# A nanobody interface on a Streptomyces anti-sigma factor antagonist

The starting design was a 123-residue nanobody (VHH) that sat with all three CDRs against an anti-sigma factor antagonist from Streptomyces. All structures and outcomes described here are model predictions, plausible but untested by experiment.

Target sequence: MDDIPHPSAPEATERVHRMDRSHGEATLVELRGDIDLLTAPALADRLDALTAGRRPDVVIDLRAVNFIDCSGLRVLCRVRSRALERRGRLRLISDSPRFLMILRHVRLADVFEIHPGLP

Starting binder: EVQLLESGGGEVQPGGSLRLSCAASGFTVSDTAMSWYRQAPGKQREWVSTIGRGGGTKYAESVKGRFTISRDNAKNTLYLQMSSLRAEDTAVYYCATSLGFLLGGTVTFGFYWGQGTLVTVKP

Computed backbone of the complex, before any changes:
Amino acid sequence: MDDIPHPSAPEATERVHRMDRSHGEATLVELRGDIDLLTAPALADRLDALTAGRRPDVVIDLRAVNFIDCSGLRVLCRVRSRALERRGRLRLISDSPRFLMILRHVRLADVFEIHPGLP
Amino acid sequence: EVQLLESGGGEVQPGGSLRLSCAASGFTVSDTAMSWYRQAPGKQREWVSTIGRGGGTKYAESVKGRFTISRDNAKNTLYLQMSSLRAEDTAVYYCATSLGFLLGGTVTFGFYWGQGTLVTVKP
Repeated sequence: MDDIPHPSAPEATERVHRMDRSHGEATLVELRGDIDLLTAPALADRLDALTAGRRPDVVIDLRAVNFIDCSGLRVLCRVRSRALERRGRLRLISDSPRFLMILRHVRLADVFEIHPGLP
Repeated sequence: EVQLLESGGGEVQPGGSLRLSCAASGFTVSDTAMSWYRQAPGKQREWVSTIGRGGGTKYAESVKGRFTISRDNAKNTLYLQMSSLRAEDTAVYYCATSLGFLLGGTVTFGFYWGQGTLVTVKP
């Protein structure tokens, strides 16, 4: 009786695409919902995979993210560190005043490459 | 200031039930994800369960079907309902939260734990 599948990923979703515009290719990760204590572990595993190769070029689109806590910011910092260590790049897409304010208060405003929209 | 105060621990027979409470202050429990962890003597702290802002829940495999995480927003309190308890569930149970900057009061960016409450399942 209790073998009915439960819904997965109750509070966040992501989609991963190749972004082939202009003069380069990048991996676009579109995130939605909350990036927090509940969702951060699975997201970190996925982003570790995307930054495991040579010269990873990752764009994370945060415009549909409703909430991020310190565990979520740790994931973003980890992805950046992994990408830079492999001579890659991390870009974030956000125009949220709240997100930018959080980064400023924790002294990360100058750490991330942030754009208001996709190229 | 952020405070988390666990209560409801105690001694119980195998197969018994307990309800743990975690009273929160300095933030609103519905604004963030909250978790229960436990630590048995001589072992590393292990994750038990998490409830997210939207009410979604996750459980460690060892407690699925026996434990239920919930919250009461009016009392600003997180709960862990434990049933079918086993000797291996003996541990100090901690509630925890990961906060974002500027969440109410003097709340700052960080990860916070309570002091814990002891659950002992007697042989």

Residues are numbered sequentially along each chain, not by an antibody scheme.

CDR1 and CDR2 covered a target loop running from Asp34 to Leu38. Binder Ala33 lay against target Asp36 and Leu37, while binder Thr50 and Lys58 met Leu38, the lysine also hydrogen bonding to its backbone. Binder Arg53 formed a salt bridge with target Asp34 and leaned on Phe67.

In CDR3, Ser98 touched target Leu37 and hydrogen bonded to Asp69 and the Ser71 backbone, and binder Leu99 shared a backbone hydrogen bond with target Cys70. Binder Leu102 rested on target Met101, and binder Phe111 on Leu37. Binder Phe109 sat among target Asp69, Cys70, Leu73 and Val106.

Each variant was compared with the reference, meaning the best design up to that point.

## Around target Arg74, Phe67 and Leu38

S35G and F111E together were predicted to leave the binder holding the target much more tightly. Binder position 111 exchanged its packing against target Leu37 for a salt bridge with Arg74. Position 35 only grazed Leu37 as either serine or glycine, while binder Thr50 gained contact with that leucine. The new charge pair may have helped, but neither mutation was tried alone. Both were carried forward.

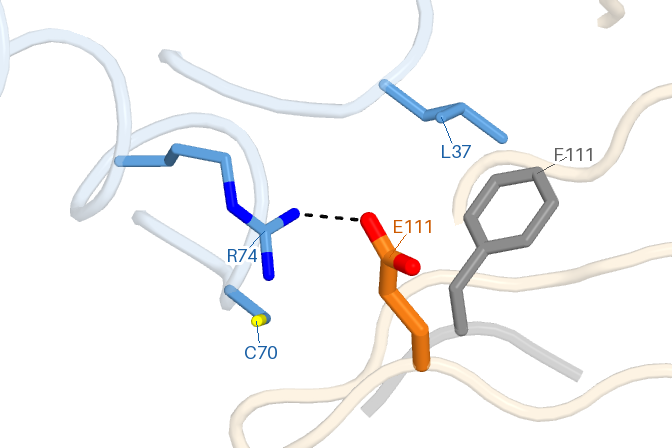
F111E beside target Leu37, Cys70 and Arg74, with the old side chain in gray, the new one in orange and target residues in blue. Here and below, any dashes link polar atoms that lie close in one sampled model; the discussion ignores those that don't recur across predictions.

With T32H in place, predicted binding rose. The CDR1 threonine had only skimmed target Phe67 and Asp69, whereas histidine packed against Phe67. A flat imidazole ring plausibly offered that aromatic side chain more surface than a short threonine could. This variant became the reference.

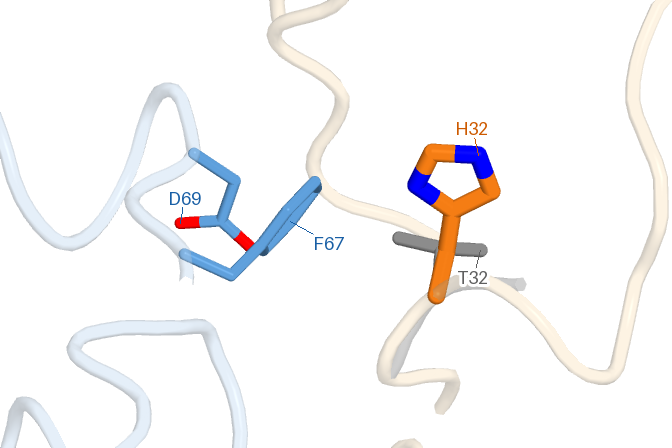
T32H with target Phe67 and Asp69.

The modeled complex suggested that T50F loosened binding relative to the reference. Both threonine and phenylalanine at this CDR2 position lay against target Leu37 and Leu38, so the contacts did not explain the loss. The ring may have been too bulky for a space that threonine already filled, and Thr50 stayed.

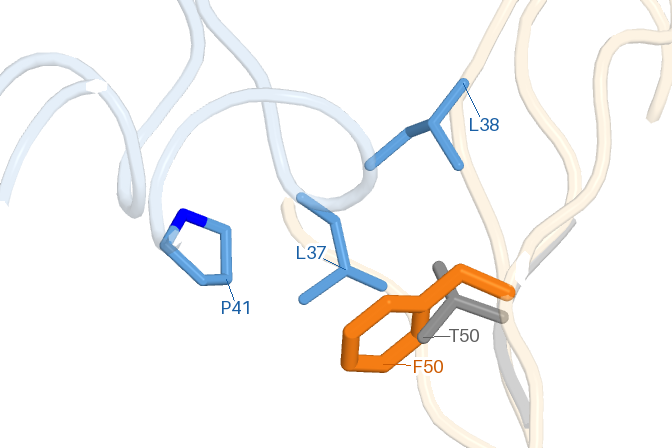
T50F with target Leu37, Leu38 and Pro41.

Variant E111Y was predicted to be on par with the reference. In CDR3, tyrosine gave up the salt bridge to target Arg74 but still lay against that residue, and it also reached Cys70 and Ser71. Broader packing apparently made up for the lost charge pair, suggesting that a negative charge was not essential here. Glu111 was retained.

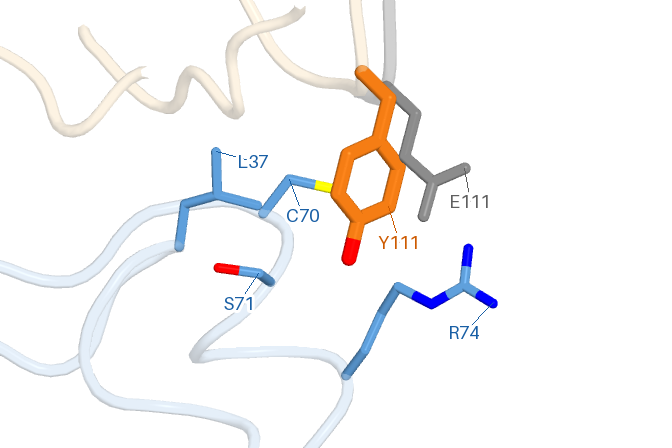
E111Y with target Leu37, Cys70, Ser71 and Arg74.

With G56Y, the modeled association with the target seemed to hold steady. Tyrosine in CDR2 settled against target Leu38, which glycine had hardly reached. That leucine already had binder Thr50 and Lys58 against it, so further cover may have been worth little. The mutation was not kept.

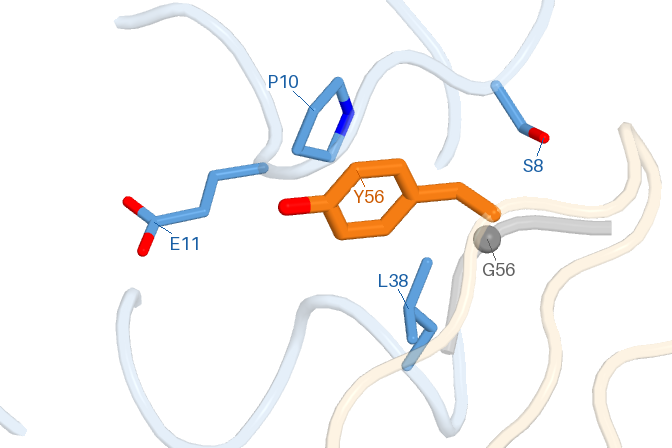
G56Y with target Ser8, Pro10, Glu11 and Leu38.

## CDR3 and position 33 of CDR1

The predicted affinity conferred by L99P and G110A trailed far behind that of the reference. Previously, binder Leu99 had hydrogen bonded to the backbone of target Cys70, and Gly110 had just brushed the same residue. The variant could not be placed reliably on the target. Proline lacks an amide hydrogen and restricts the backbone, while alanine removes glycine's flexibility, so either could have distorted CDR3. Neither was kept.

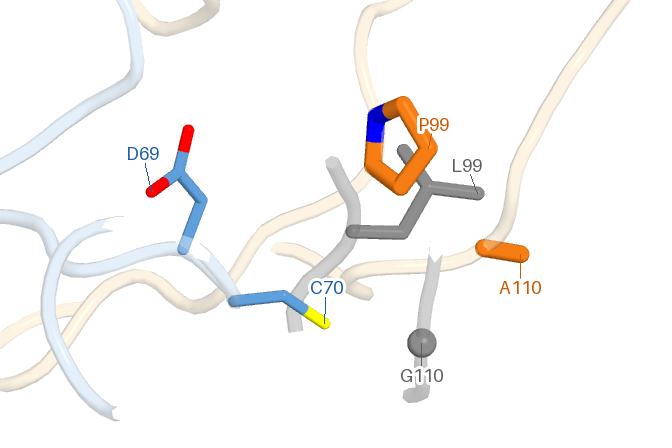
L99P and G110A with target Asp69 and Cys70.

In the model, S98G left the binder holding the target far less tightly. In the reference, Ser98 touched target Leu37 and hydrogen bonded to Asp69, Ser71 and the backbone at Cys70 and Ser71. Glycine kept only glancing contact with Asp69 and Cys70, and the binder shifted. Its Phe101 gained target Arg98 and Ile102, but Leu99 lost its backbone bond, Leu102 left target Met101, and Val107 left target His105. The serine appeared to hold the loop in register and was retained.

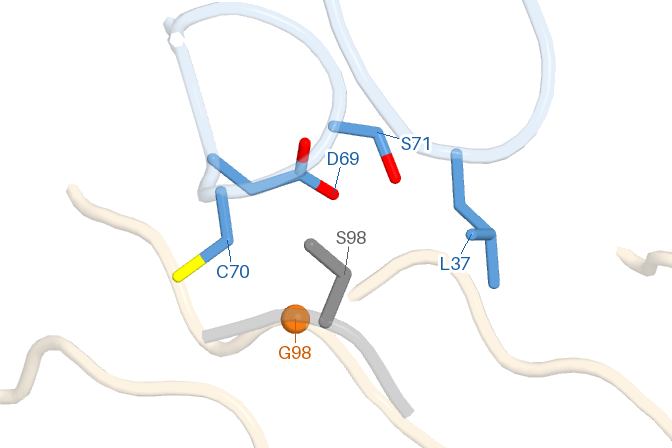
S98G with target Leu37, Asp69, Cys70 and Ser71.

With F109D in place, predicted binding fell sharply. The CDR3 phenylalanine had nestled among target Cys70, Leu73, Ile102 and Val106, and the aspartate variant yielded no dependable pose. A short, charged side chain would presumably leave this hydrophobic patch unfilled and be costly to bury. Phe109 stayed.

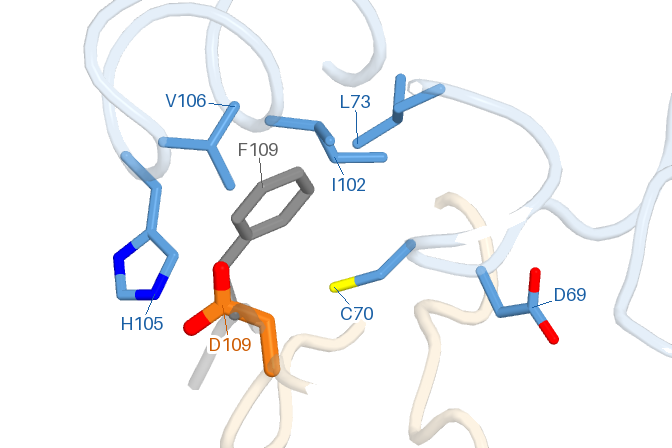
F109D with target Cys70, Leu73, Ile102 and Val106.

The model suggested that A33I with F109D greatly loosened binding. Binder Ala33 had fitted against target Asp36 and Leu37, and Phe109 against the hydrophobic patch, but the variant's placement was uncertain. Since F109D had caused a large loss by itself, the effect of isoleucine could not be judged. The pair was dropped.

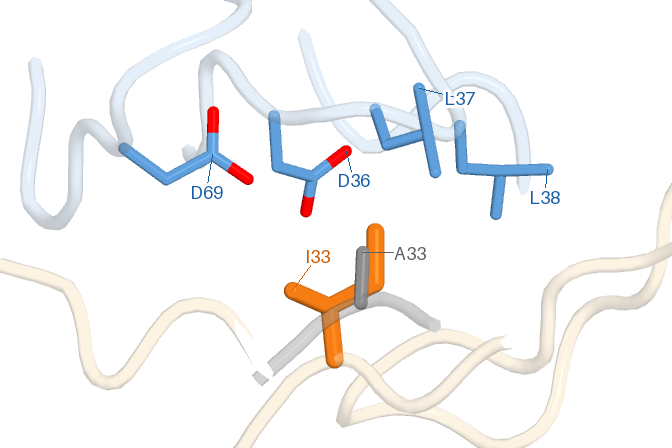
A33I with target Asp36, Leu37, Leu38 and Asp69.

Variant L99F was predicted to bind much more loosely than the reference. The backbone bond to target Cys70 survived, and binder Phe101 gained contact with target Phe67. However, binder Ser98 lost a hydrogen bond to target Ser71, and Glu111 no longer packed against target Arg74. The larger side chain may have acted indirectly by rearranging its CDR3 neighbors. Leu99 was retained.

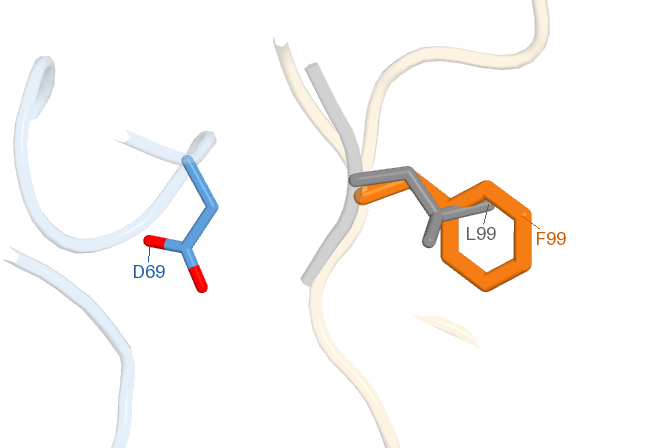
L99F with target Asp69.

With L102W, the modeled association seemed to deteriorate. Leucine and tryptophan at this CDR3 position both rested on target Met101, leaving no clear explanation in the contacts. The bulky indole found no additional partner and may simply have fitted less well. The reference kept Leu102.

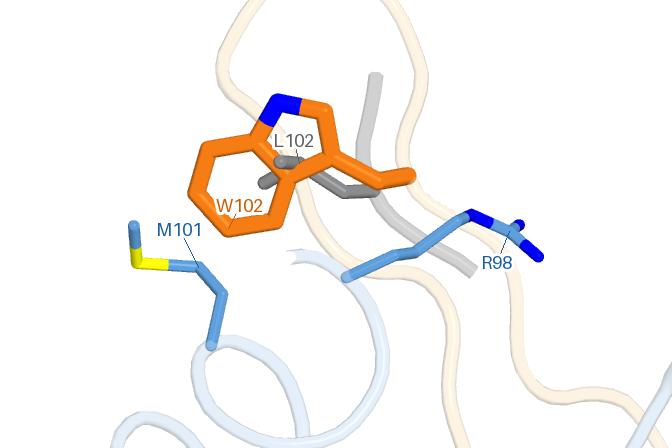
L102W with target Arg98 and Met101.

The computed affinity with A33R and L99V fell well short of the reference's. No trustworthy pose emerged to show what became of Ala33's packing against target Asp36 and Leu37, or of Leu99's bond to target Cys70. Arginine might have crowded the target loop despite the nearby aspartate, or branched valine might have strained CDR3. The effects could not be separated, and both mutations were dropped.

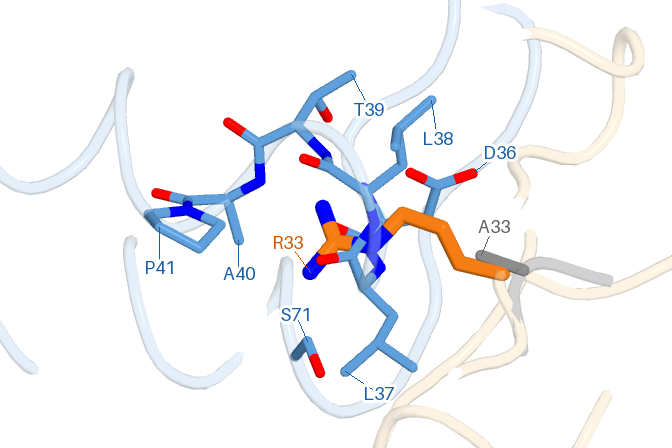
A33R, with the variant laid onto the earlier design's pose, near target Asp36, Leu37, Leu38 and Ser71.

A33F was expected to leave the binder attached far more weakly. Alanine's methyl group had sat directly against target Asp36 and Leu37, and with phenylalanine the model could not settle on a binding position. This single mutation isolated position 33 and suggested that it had little room for a large side chain. Ala33 stayed.

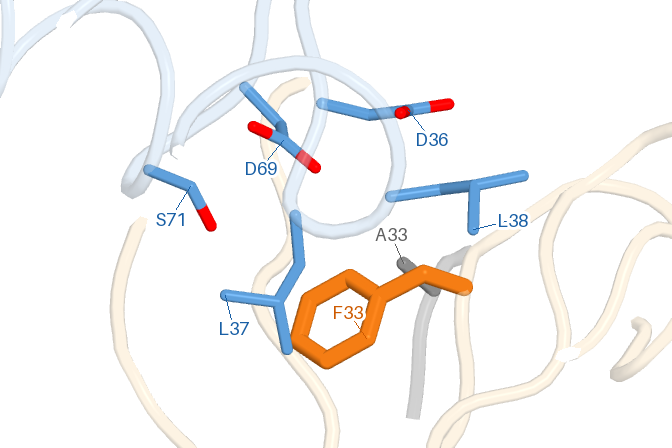
A33F with target Asp36, Leu37, Leu38, Asp69 and Ser71.

With L99P and F109D in place, predicted binding dropped steeply. The pair removed both the amide hydrogen of a residue that had bonded to target Cys70 and the ring that had covered target Leu73, Ile102 and Val106. No reliable complex was obtained. F109D alone could account for this, so proline's share remained unknown, and neither mutation was kept.

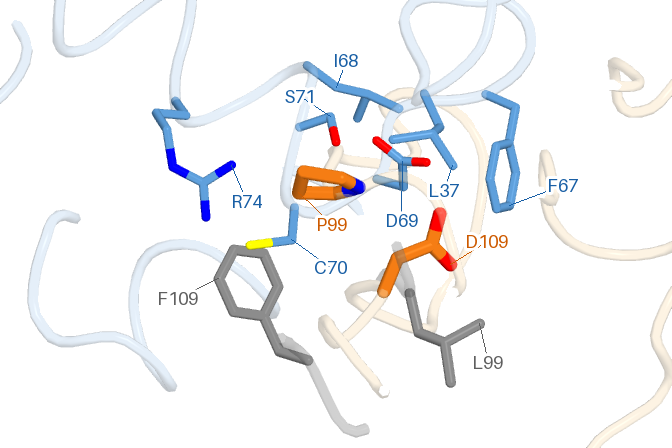
F109D and L99P, with the variant laid onto the earlier design's pose, near target Phe67, Asp69, Cys70 and Arg74.

The modeled complex suggested that S98H loosened binding greatly. Histidine lay against target Leu37, Asp69, Cys70 and Ser71, but of serine's hydrogen bonds it kept only that to the Ser71 backbone. Binder Phe101 gained target Ile102, while Leu99 lost its backbone bond, and Leu102 and Glu111 lost their packing against target Met101 and Arg74, respectively. Taken with S98G, this implied a site suited to a small polar side chain, and Ser98 remained.

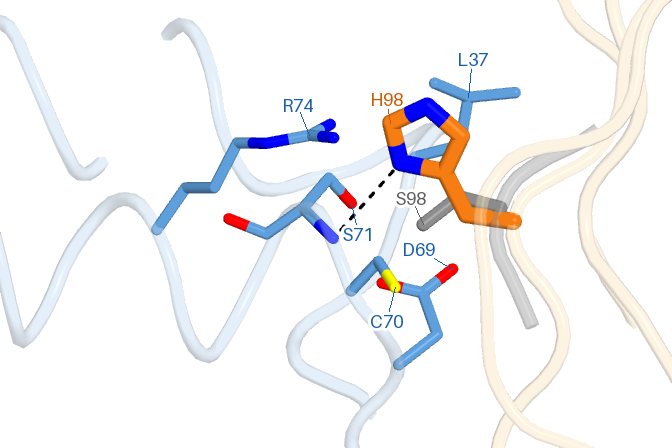
S98H with target Leu37, Asp69, Cys70, Ser71 and Arg74.

## Along the target from Phe67 to Leu73

Variant G100L was predicted to bind more tightly than the reference. The CDR3 glycine had made only faint contact with target Phe67 through Cys70, Arg98 and Ile102. Leucine packed against Asp69, Leu73 and Ile102, and binder Leu102 gained target His105. In exchange, binder Ser98 lost its packing and hydrogen bond with Asp69, and Leu99 lost its backbone bond to Cys70. Filling the hydrophobic space apparently outweighed those losses, and G100L was carried forward.

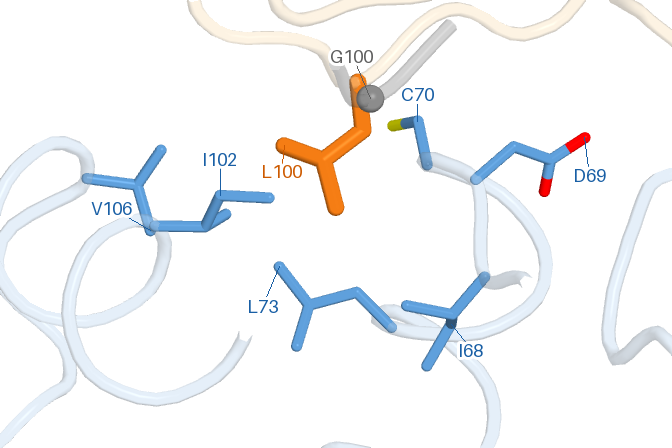
G100L with target Asp69, Leu73, Ile102 and Val106.

With D31E, the predicted association seemed unchanged. Both acidic side chains at this CDR1 position lay at the very edge of contact with target Phe67, so the extra methylene presumably had little to act on. Asp31 was retained.

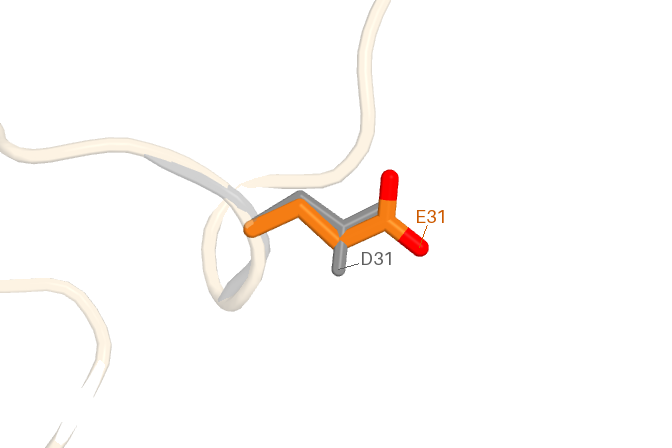
D31E, with no target residue close enough to be drawn.

The affinity expected from G110L lagged far behind that of the reference. Like glycine, leucine only brushed target Cys70. Elsewhere, binder Lys58 lost its hydrogen bond to the target Leu38 backbone, and Ser98 lost its packing against Leu37. These indirect changes suggested that glycine permitted a CDR3 shape on which other contacts depended. Gly110 stayed.

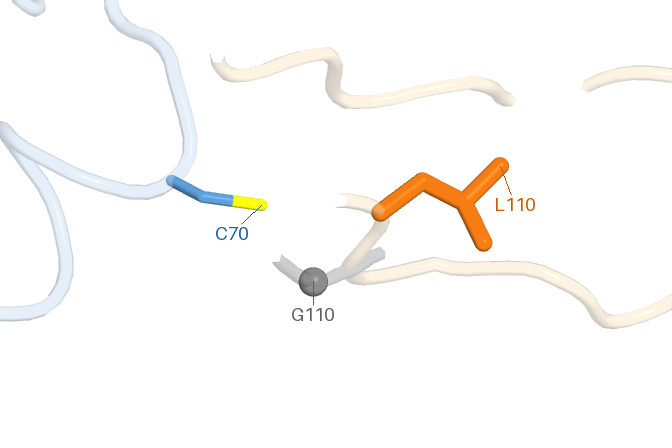
G110L with target Cys70.

## The whole interface

The best design overall carried T32H, S35G, G100L and F111E, and was predicted to bind far better than the start, with a confidently modeled interface.

Final binder: EVQLLESGGGEVQPGGSLRLSCAASGFTVSDHAMGWYRQAPGKQREWVSTIGRGGGTKYAESVKGRFTISRDNAKNTLYLQMSSLRAEDTAVYYCATSLLFLLGGTVTFGEYWGQGTLVTVKP

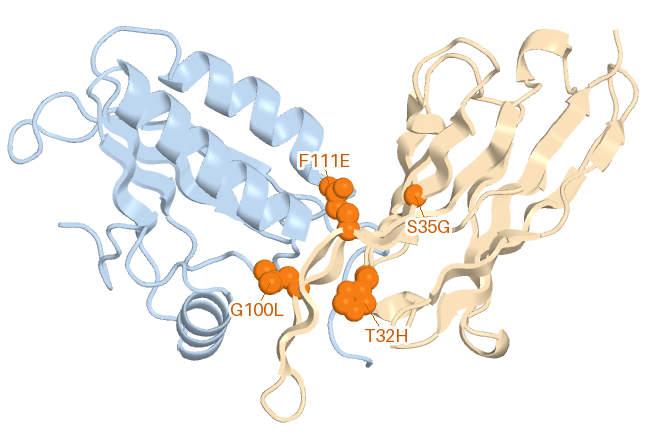
The whole final complex, with the target in pale blue, the binder in pale orange and side chains that differ from the start as orange spheres.

The predictions favored hydrophobic CDR3 side chains over the target's helices. Binder Phe109 covered target Cys70, Leu73 and Val106, and Leu100 reached Leu73 and Ile102. Binder Leu102 and Val107 extended the cover across target Met101, His105 and Val106.

Near target Leu37, the predictions preferred small binder residues: alanine at 33, threonine at 50 and, at 98, a serine that hydrogen bonded to target Ser71. Around these, the favored design set His32 against target Phe67, Arg53 against Asp34 and Lys58 against Leu38, although the last two binder positions were never varied. Glutamate and tyrosine at 111 served about equally, and both reached target Arg74.

The predictions argued against larger aromatic residues at binder positions 33, 50, 99 and 102, against glycine or histidine at 98, and against aspartate at 109 or leucine at 110. Larger side chains at 31 and 56 made little difference. Added bulk was favored at 32 and 100, where a marginal contact became packing against nonpolar target surface.